Target, an excisionase family DNA binding protein from Actinomycetes (possibly one domain of it): MTESEKRNTISVTRNTTLPPWLSPRELADHLGLPIQTVYRWNTTGDGPAMAKIGRHVRYRREDVDAWLTARVRSAAA
Starting binder, a nanobody of 122 residues: QVQLQESGGGLVQAGGSLRLSCAVSGSLSSNTILGWYRQAPGKQREFVASIESDGSTYYRDSVKGRFTISRDNAKNTVYLQMNSLKPEDTAVYYCNALVPYDDDDDSVNFYWGQGTQVTVSS

Folding the sequences together gives this model.
Amino acid sequence: MTESEKRNTISVTRNTTLPPWLSPRELADHLGLPIQTVYRWNTTGDGPAMAKIGRHVRYRREDVDAWLTARVRSAAA
Amino acid sequence: QVQLQESGGGLVQAGGSLRLSCAVSGSLSSNTILGWYRQAPGKQREFVASIESDGSTYYRDSVKGRFTISRDNAKNTVYLQMNSLKPEDTAVYYCNALVPYDDDDDSVNFYWGQGTQVTVSS
Repeated sequence: MTESEKRNTISVTRNTTLPPWLSPRELADHLGLPIQTVYRWNTTGDGPAMAKIGRHVRYRREDVDAWLTARVRSAAA
Repeated sequence: QVQLQESGGGLVQAGGSLRLSCAVSGSLSSNTILGWYRQAPGKQREFVASIESDGSTYYRDSVKGRFTISRDNAKNTVYLQMNSLKPEDTAVYYCNALVPYDDDDDSVNFYWGQGTQVTVSS
């Protein structure tokens, strides 16, 4: 039974399956993209807002969601 | 540790060309991205161009077709060839290295050069 099917029946892990702060690997896996693409965004500025905490890079889930929403083309536009 | 040293900046007339160089020393990783940023007075630092270890290049839209990033692995040097320069290209140009750790995908070091001034007169 997949995580998606569990959410459709009885699930307590719905909106919390992603951590509040994603690592580069978690972001890449979430989007189905190579991790090199996430590193590229850190250089080009094309990705979600990132935080550097020491040597670690993190993405706040709200910023990822907002960034994805902005990239979805609206039918009204 | 990675150290970056820019050179090649200067004053040039609109329509002219400059070639910036960035000497890179220290240990890089297999996923390292080298690049150029610029910062004009009163503006935020902005991405200009990058080159990845596999040779792939990326450019800010406003410089595509005019600027070319390249690297010479034997000299450990990154170049930015800037052609058809415009007054709006006036800025301090910074070399940058984004160095992910080979054994820790979550960890990245960012290294910056000191900057070199490019001034394009109209």

All structures and all changes in binding described here were computed, not measured in a laboratory. Residues are numbered sequentially along each chain, so the nanobody numbers may differ from antibody schemes.

The site on the target combined a helical face (I35, Q36, Y39, R40, N42, T43, T44), a short helical stretch at P24 and R25, and strand residues K52, H56, V57 and R58, with S23, M50 and R55 in loops. It offered much positive charge, some polar groups and a few greasy patches.

In the starting model, the binder's CDR1 placed N31 against Q36 and Y39, and I33 against Y39, R40 and T43. In CDR2, E52 and Y58 met R40. Framework residues Y37 and F47 rested on T43, and F47 also on T44. The long CDR3 covered the rest, from L98 near N42 to F110 on K52.

Variant 1: F110L

F110, late in the binder's CDR3, lay against the target's K52. This substitution exchanged its aromatic ring for a smaller, still nonpolar side chain.

Computed binding held level, and the running best kept F110. L110 still rested on K52, which may be why little changed.

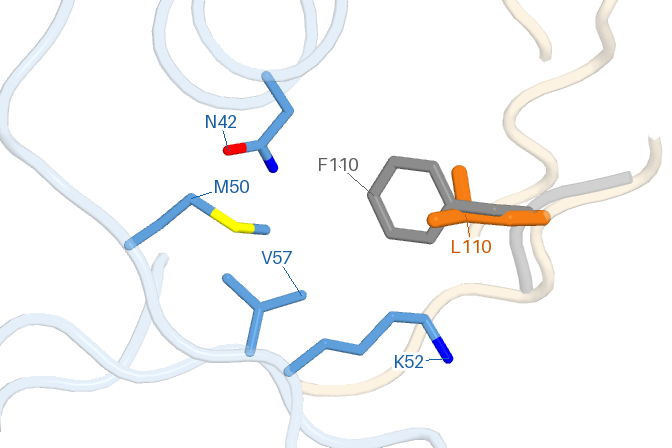
F110L beside the target's N42, M50, K52 and V57, with the old side chain in gray, the new one in orange and the target's residues in blue. Here and below, any dashes link polar atoms that lie close in one sampled model; only those that persist from model to model count as bonds in the text.

Variant 2: V108A

V108 in CDR3 packed against the target's Y39 and V57, while its backbone hydrogen-bonded to the backbone of R55. Alanine kept a nonpolar side chain but shortened it.

Computed binding went sharply down, so V108 stayed. The backbone pairing with R55 survived, but the contacts with Y39 and V57 disappeared. The smaller side chain probably left that nonpolar patch poorly filled.

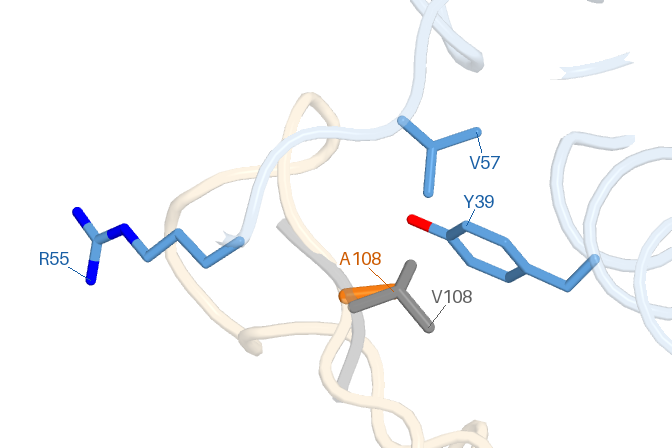
V108A near the target's Y39, R55 and V57.

Variant 3: S50P, D105G and F110Y

Three substitutions came together. S50 in CDR2 only brushed T43 and T44. D105 in CDR3 formed a salt bridge with R25, packed on R25 and I35, and hydrogen-bonded to Y39 through its backbone. F110 lay on K52.

There was a sharp drop in computed binding, and none of the three was carried forward. P50 now packed on T43 and Y110 kept K52, but G105 had only glancing contacts. Elsewhere, I33 and F47 lost T43, and E52 lost its hydrogen bond to Q36. Glycine's missing side chain may have contributed, though the trio cannot be separated.

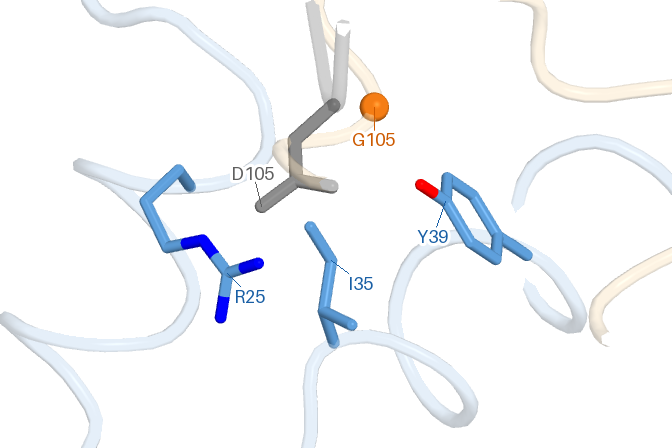
D105G near the target's R25, I35 and Y39.

Variant 4: S53N and S107A

S53 in CDR2 had no lasting contact with the target. S107 in CDR3 hydrogen-bonded to R55 and H56 and packed on R55. The pair put a larger polar side chain at 53 and removed a hydroxyl at 107.

Computed binding went up, and both substitutions joined the running best. N53 still touched nothing steadily. A107 kept its packing on R55 but gave up the hydrogen bonds, while the binder's D104 gained one to H56. That new bond may have offset part of the loss; which substitution helped remains unknown.

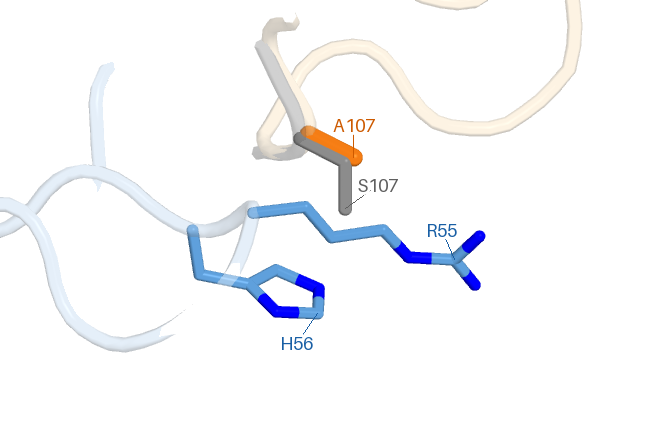
S107A near the target's R55 and H56.

Variant 5: D106L

D106 in CDR3 was heavily engaged: it hydrogen-bonded to S23 and to the backbone of R25, packed on S23 and P24, and paired backbone to backbone with V57. Leucine replaced its negative charge with a nonpolar side chain.

Down went computed binding, and by a large margin; the running best retained D106. L106 held no stable contact. Nearby, D104 lost H56, and D105 lost both I35 and its backbone bond to Y39, although N31 gained a hydrogen bond to Q36. A likely reason is that leucine could not replace the acid's polar interactions.

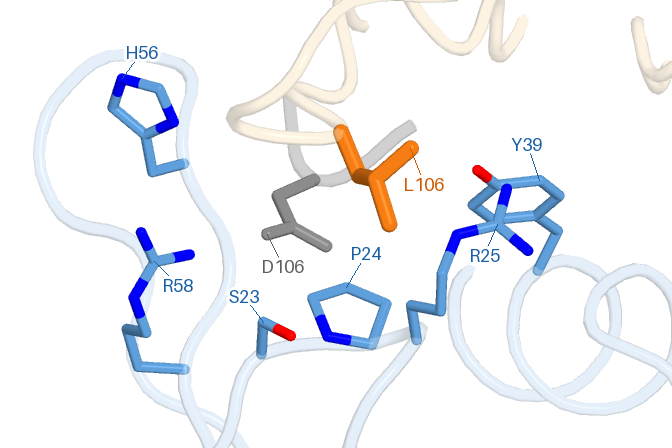
D106L among the target's S23, P24, R25, Y39, H56 and R58.

Variant 6: E52N, Y58D and Y101P

This variant changed two CDR2 residues and one in CDR3. E52 hydrogen-bonded to Q36 and formed a salt bridge with R40; Y58 hydrogen-bonded to R40 and packed on it; Y101 packed on R55.

Computed binding went sharply down, and all three substitutions were dropped. N52 only packed on R40, whereas D58 formed a salt bridge with R40 and touched T44. P101 lost R55. D106 gained a salt bridge with R58, but D104 and D105 lost contacts with H56, I35 and Y39. Moving the acid from 52 to 58 apparently did not compensate for the other changes, whose separate effects are unknown.

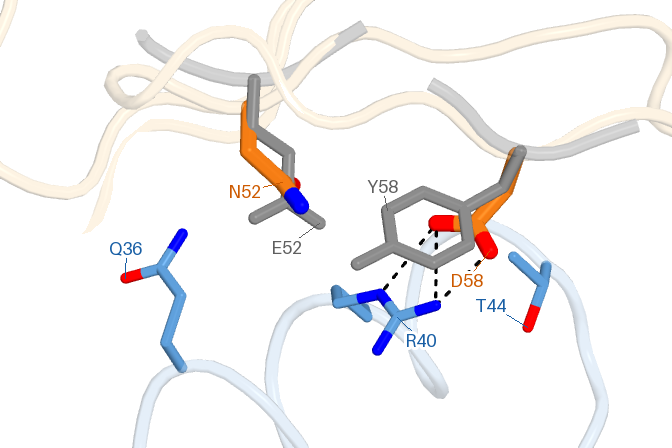
Y58D and E52N near the target's Q36, R40 and T44.

Variant 7: V108L and N109G

V108 packed on Y39 and V57 and paired with the backbone of R55. Its neighbor N109 merely grazed R55. The two substitutions lengthened one side chain and removed the other.

Computed binding barely moved, so the running best was unchanged. L108 reproduced all of V108's contacts, and G109 made none that lasted. D106 lost its hydrogen bond to the backbone of R25. Similar nonpolar packing at 108 may explain the level result.

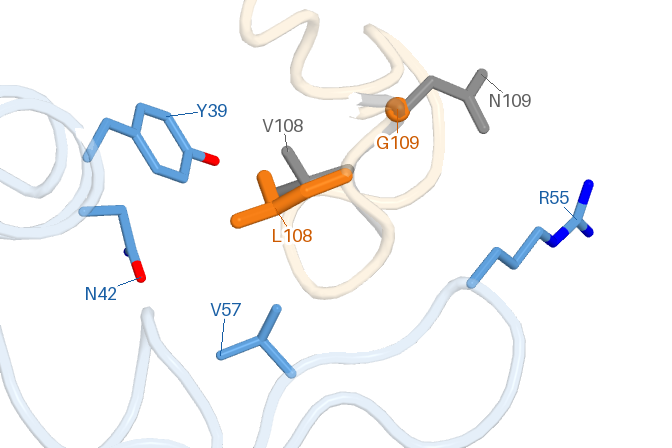
V108L and N109G near the target's Y39, N42, R55 and V57.

Variant 8: F110W

In the running best, F110 touched M50 as well as K52. Tryptophan offered a larger aromatic surface at the same place.

No real change in computed binding followed, and F110 remained. W110 kept both contacts and added N42 and V57. The contacts do not show why this broader coverage brought no gain.

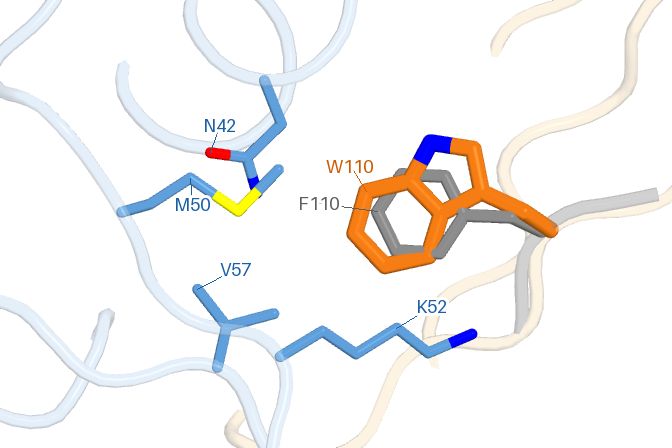
F110W over the target's N42, M50, K52 and V57.

Variant 9: D105M

D105 held R25 by a salt bridge, packed on R25 and I35, and hydrogen-bonded to Y39 through its backbone. Methionine removed the charge but supplied a long nonpolar side chain.

Computed binding again held level, leaving D105 in place. M105 lost R25 but kept I35 and the backbone bond to Y39. N31 and E52 also gained contacts with Q36. Nonpolar contact with I35 may have helped balance the lost charge.

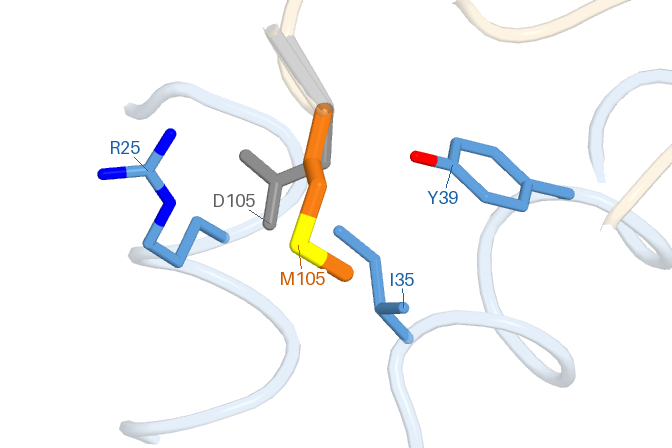
D105M near the target's R25, I35 and Y39.

Variant 10: N31I

N31 in CDR1 packed on Q36 and Y39, and its backbone hydrogen-bonded to Q36. Isoleucine exchanged a polar side chain for a branched nonpolar one.

The result was a steep fall in computed binding, and N31 was kept. I31 had no steady contact. T32 picked up a hydrogen bond to Q36 and F110 reached N42, but D105, D106 and V108 lost contacts with I35 or V57. A nonpolar side chain was probably a poor match for the polar surface at Q36.

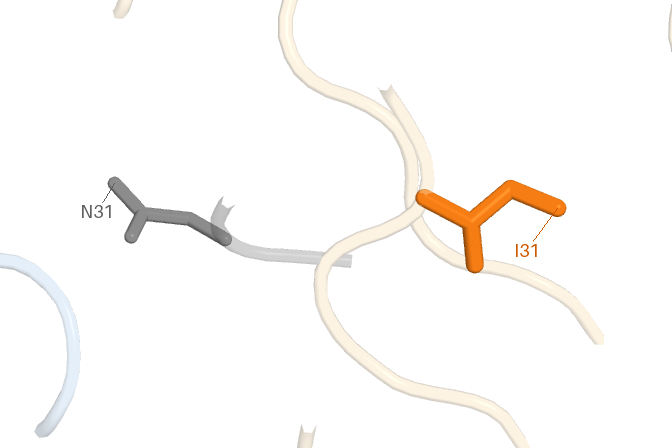
N31I, with the old binder laid onto the new pose and no target residue close enough to be drawn.

Variant 11: L98Q

L98, at the start of CDR3, packed on Y39 and N42. Glutamine was similar in length but could form hydrogen bonds.

Computed binding went up, and Q98 entered the running best. It kept the packing and added hydrogen bonds to N42, T43 and the backbone of Y39. D106 gained a salt bridge with R58 while losing its bond to the backbone of R25. The polar side chain probably suited this mixed surface better.

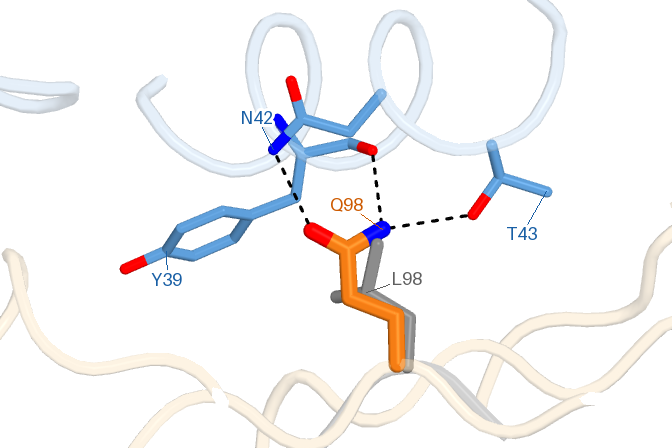
L98Q near the target's Y39, N42 and T43.

Variant 12: E52R and D106M

E52 hydrogen-bonded to Q36, packed on it and formed a salt bridge with R40. D106 bonded to S23, R58 and the backbone of V57, and packed on S23 and P24. Both substitutions removed a negative charge, and R52 added a positive one.

Computed binding fell steeply, and neither was retained. The modelled placement was too uncertain for new contacts to be read. Losing two acids beside a positively charged surface is a plausible cause, but their shares cannot be divided.

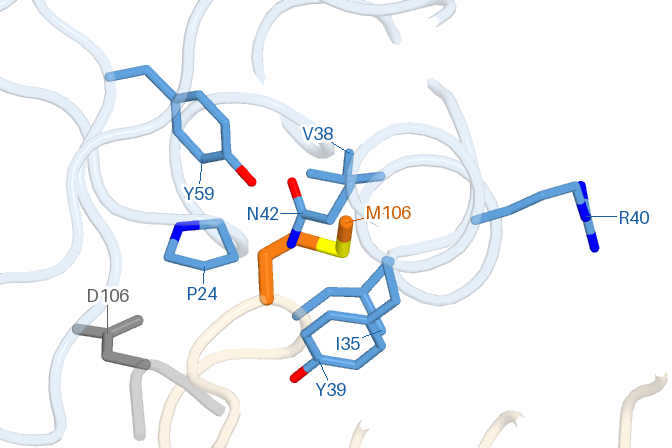
D106M, with the variant laid onto the earlier design's pose, near the target's P24, I35, V38, Y39, R40, N42 and Y59.

Variant 13: E52L, Q98L and A107S

Here E52 again served Q36 and R40, Q98 bonded to N42, T43 and the backbone of Y39, and A107 packed on R55. The variant restored the starting residues at 98 and 107 and made 52 nonpolar.

Computed binding dropped sharply, and the running best stood. Without a dependable pose, no replacement contacts could be assigned. Loss of polar partners at 52 and 98 may have contributed, but the three effects remain entangled.

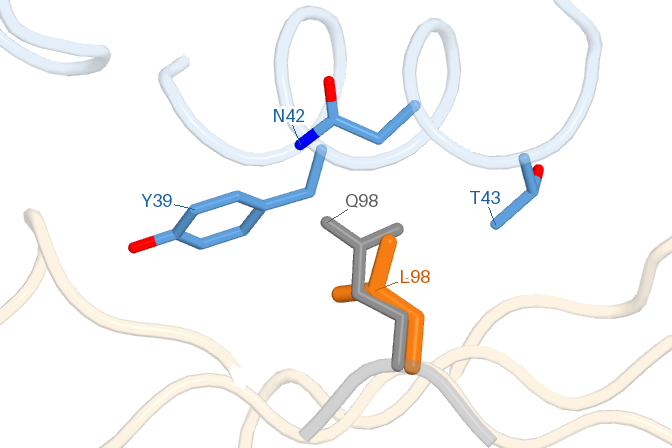
Q98L near the target's Y39, N42 and T43.

Variant 14: D105P, V108A and N109D

D105 bridged to R25, packed on I35 and bonded to Y39 through its backbone. V108 packed on V57 and made backbone hydrogen bonds to K52 and R55. N109 barely reached K52.

Up went computed binding, and all three substitutions were carried forward. P105 packed on R25 and kept the backbone bond to Y39. A108 kept its backbone bonds but lost V57; D109 still only skimmed K52. D106 exchanged its salt bridge with R58 for one with R25, plus a bond to that residue's backbone. This charge pairing may have helped replace D105's, but no single substitution can be credited.

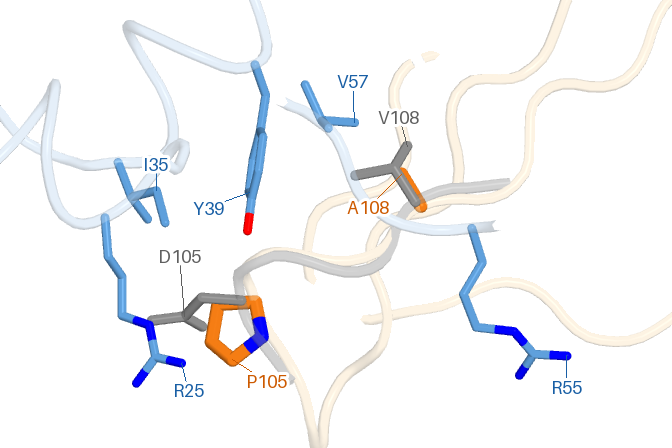
D105P and V108A near the target's R25, I35, Y39, R55 and V57.

Variant 15: P100V

P100 in CDR3 packed on the target's Y39. Valine kept the position nonpolar.

Computed binding went down, so P100 was retained. V100 still touched Y39, and D109 gained a salt bridge with R55. However, N31 lost its contacts with Q36 and Y39, which may account for the decline.

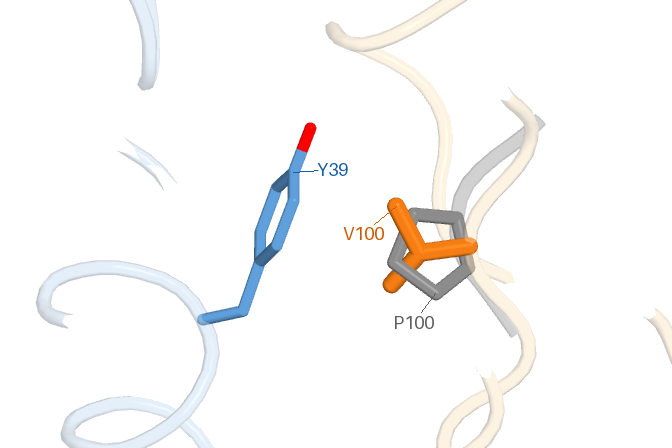
P100V beside the target's Y39.

Variant 16: F110L

The earlier substitution at 110 was now tried in a changed background, where F110 packed on M50, K52 and V57.

This time computed binding went down, and F110 stayed. L110 touched only K52. The smaller, nonaromatic side chain probably covered too little of the patch that phenylalanine now filled.

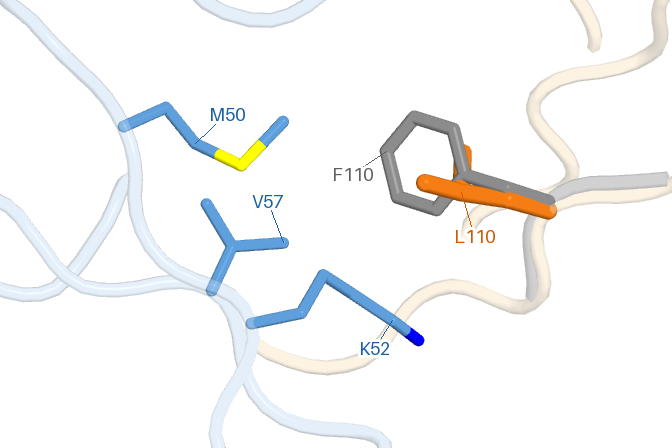
F110L near the target's M50, K52 and V57.

Variant 17: I33P, Y101R and P105V

I33 in CDR1 packed on Y39, R40 and T43. In CDR3, Y101 packed on R55, while P105 touched R25 and bonded to Y39 through its backbone.

Computed binding went far down, and none of the three was adopted. The model gave no reliable placement from which to read contacts. R101 would put positive charge near R55, a possible source of repulsion, but the other substitutions could equally be responsible.

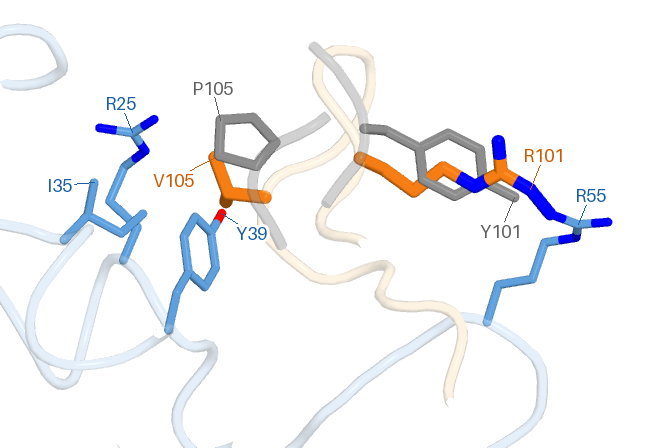
P105V and Y101R near the target's R25, I35, Y39 and R55.

Variant 18: D104Y

D104 in CDR3 hydrogen-bonded to H56. Tyrosine replaced its negative charge with a large aromatic side chain that could still hydrogen-bond.

Computed binding went down, and D104 was kept. Y104 preserved the bond and added packing on H56, so the listed contacts do not explain the decline. Loss of negative charge near R55 and R58 is one possibility.

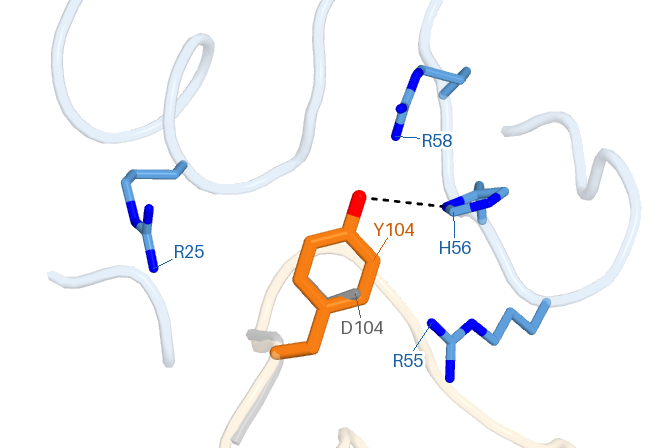
D104Y near the target's R25, R55, H56 and R58.

The best design

The overall best was the running best from variant 14, carrying S53N, L98Q, D105P, S107A, V108A and N109D. Its computed binding was far above the start's, with a confidently modelled interface.

Final binder: QVQLQESGGGLVQAGGSLRLSCAVSGSLSSNTILGWYRQAPGKQREFVASIENDGSTYYRDSVKGRFTISRDNAKNTVYLQMNSLKPEDTAVYYCNAQVPYDDDPDAADFYWGQGTQVTVSS

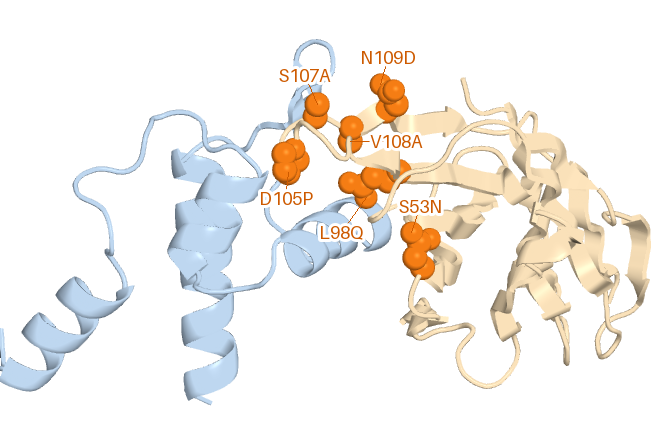
The whole final complex, with the target in pale blue, the binder in pale orange and the side chains that differ from the start as orange spheres.

What this target wants from a binder

The predictions most clearly favored an acid at 106, facing S23, P24 and R25: leucine alone was costly, and methionine failed as part of a pair. They also favored acidic D104 near H56, polar N31 against Q36, and P100 against Y39. At 98, glutamine's polar reach to Y39, N42 and T43 was preferred to leucine.

Position 110 favored a broad aromatic side chain over M50, K52 and V57. Tryptophan matched phenylalanine, while leucine was tolerated only in the starting background.

Context mattered at 105 and 108. Methionine at 105 was neutral, and proline succeeded only as part of a trio. Alanine at 108 was harmful alone but acceptable within that same trio; leucine there, paired with N109G, was neutral. Small A107 arrived with S53N, so its own value is unproven.

E52 and Y58 facing R40, I33 on the helix and Y101 on R55 were changed only in groups that lost computed binding. Keeping them is the cautious choice, not an isolated lesson. Above all, the predictions advise against nonpolar replacements at 31 and 106, and against giving up negative charge near the target's basic residues without something to compensate.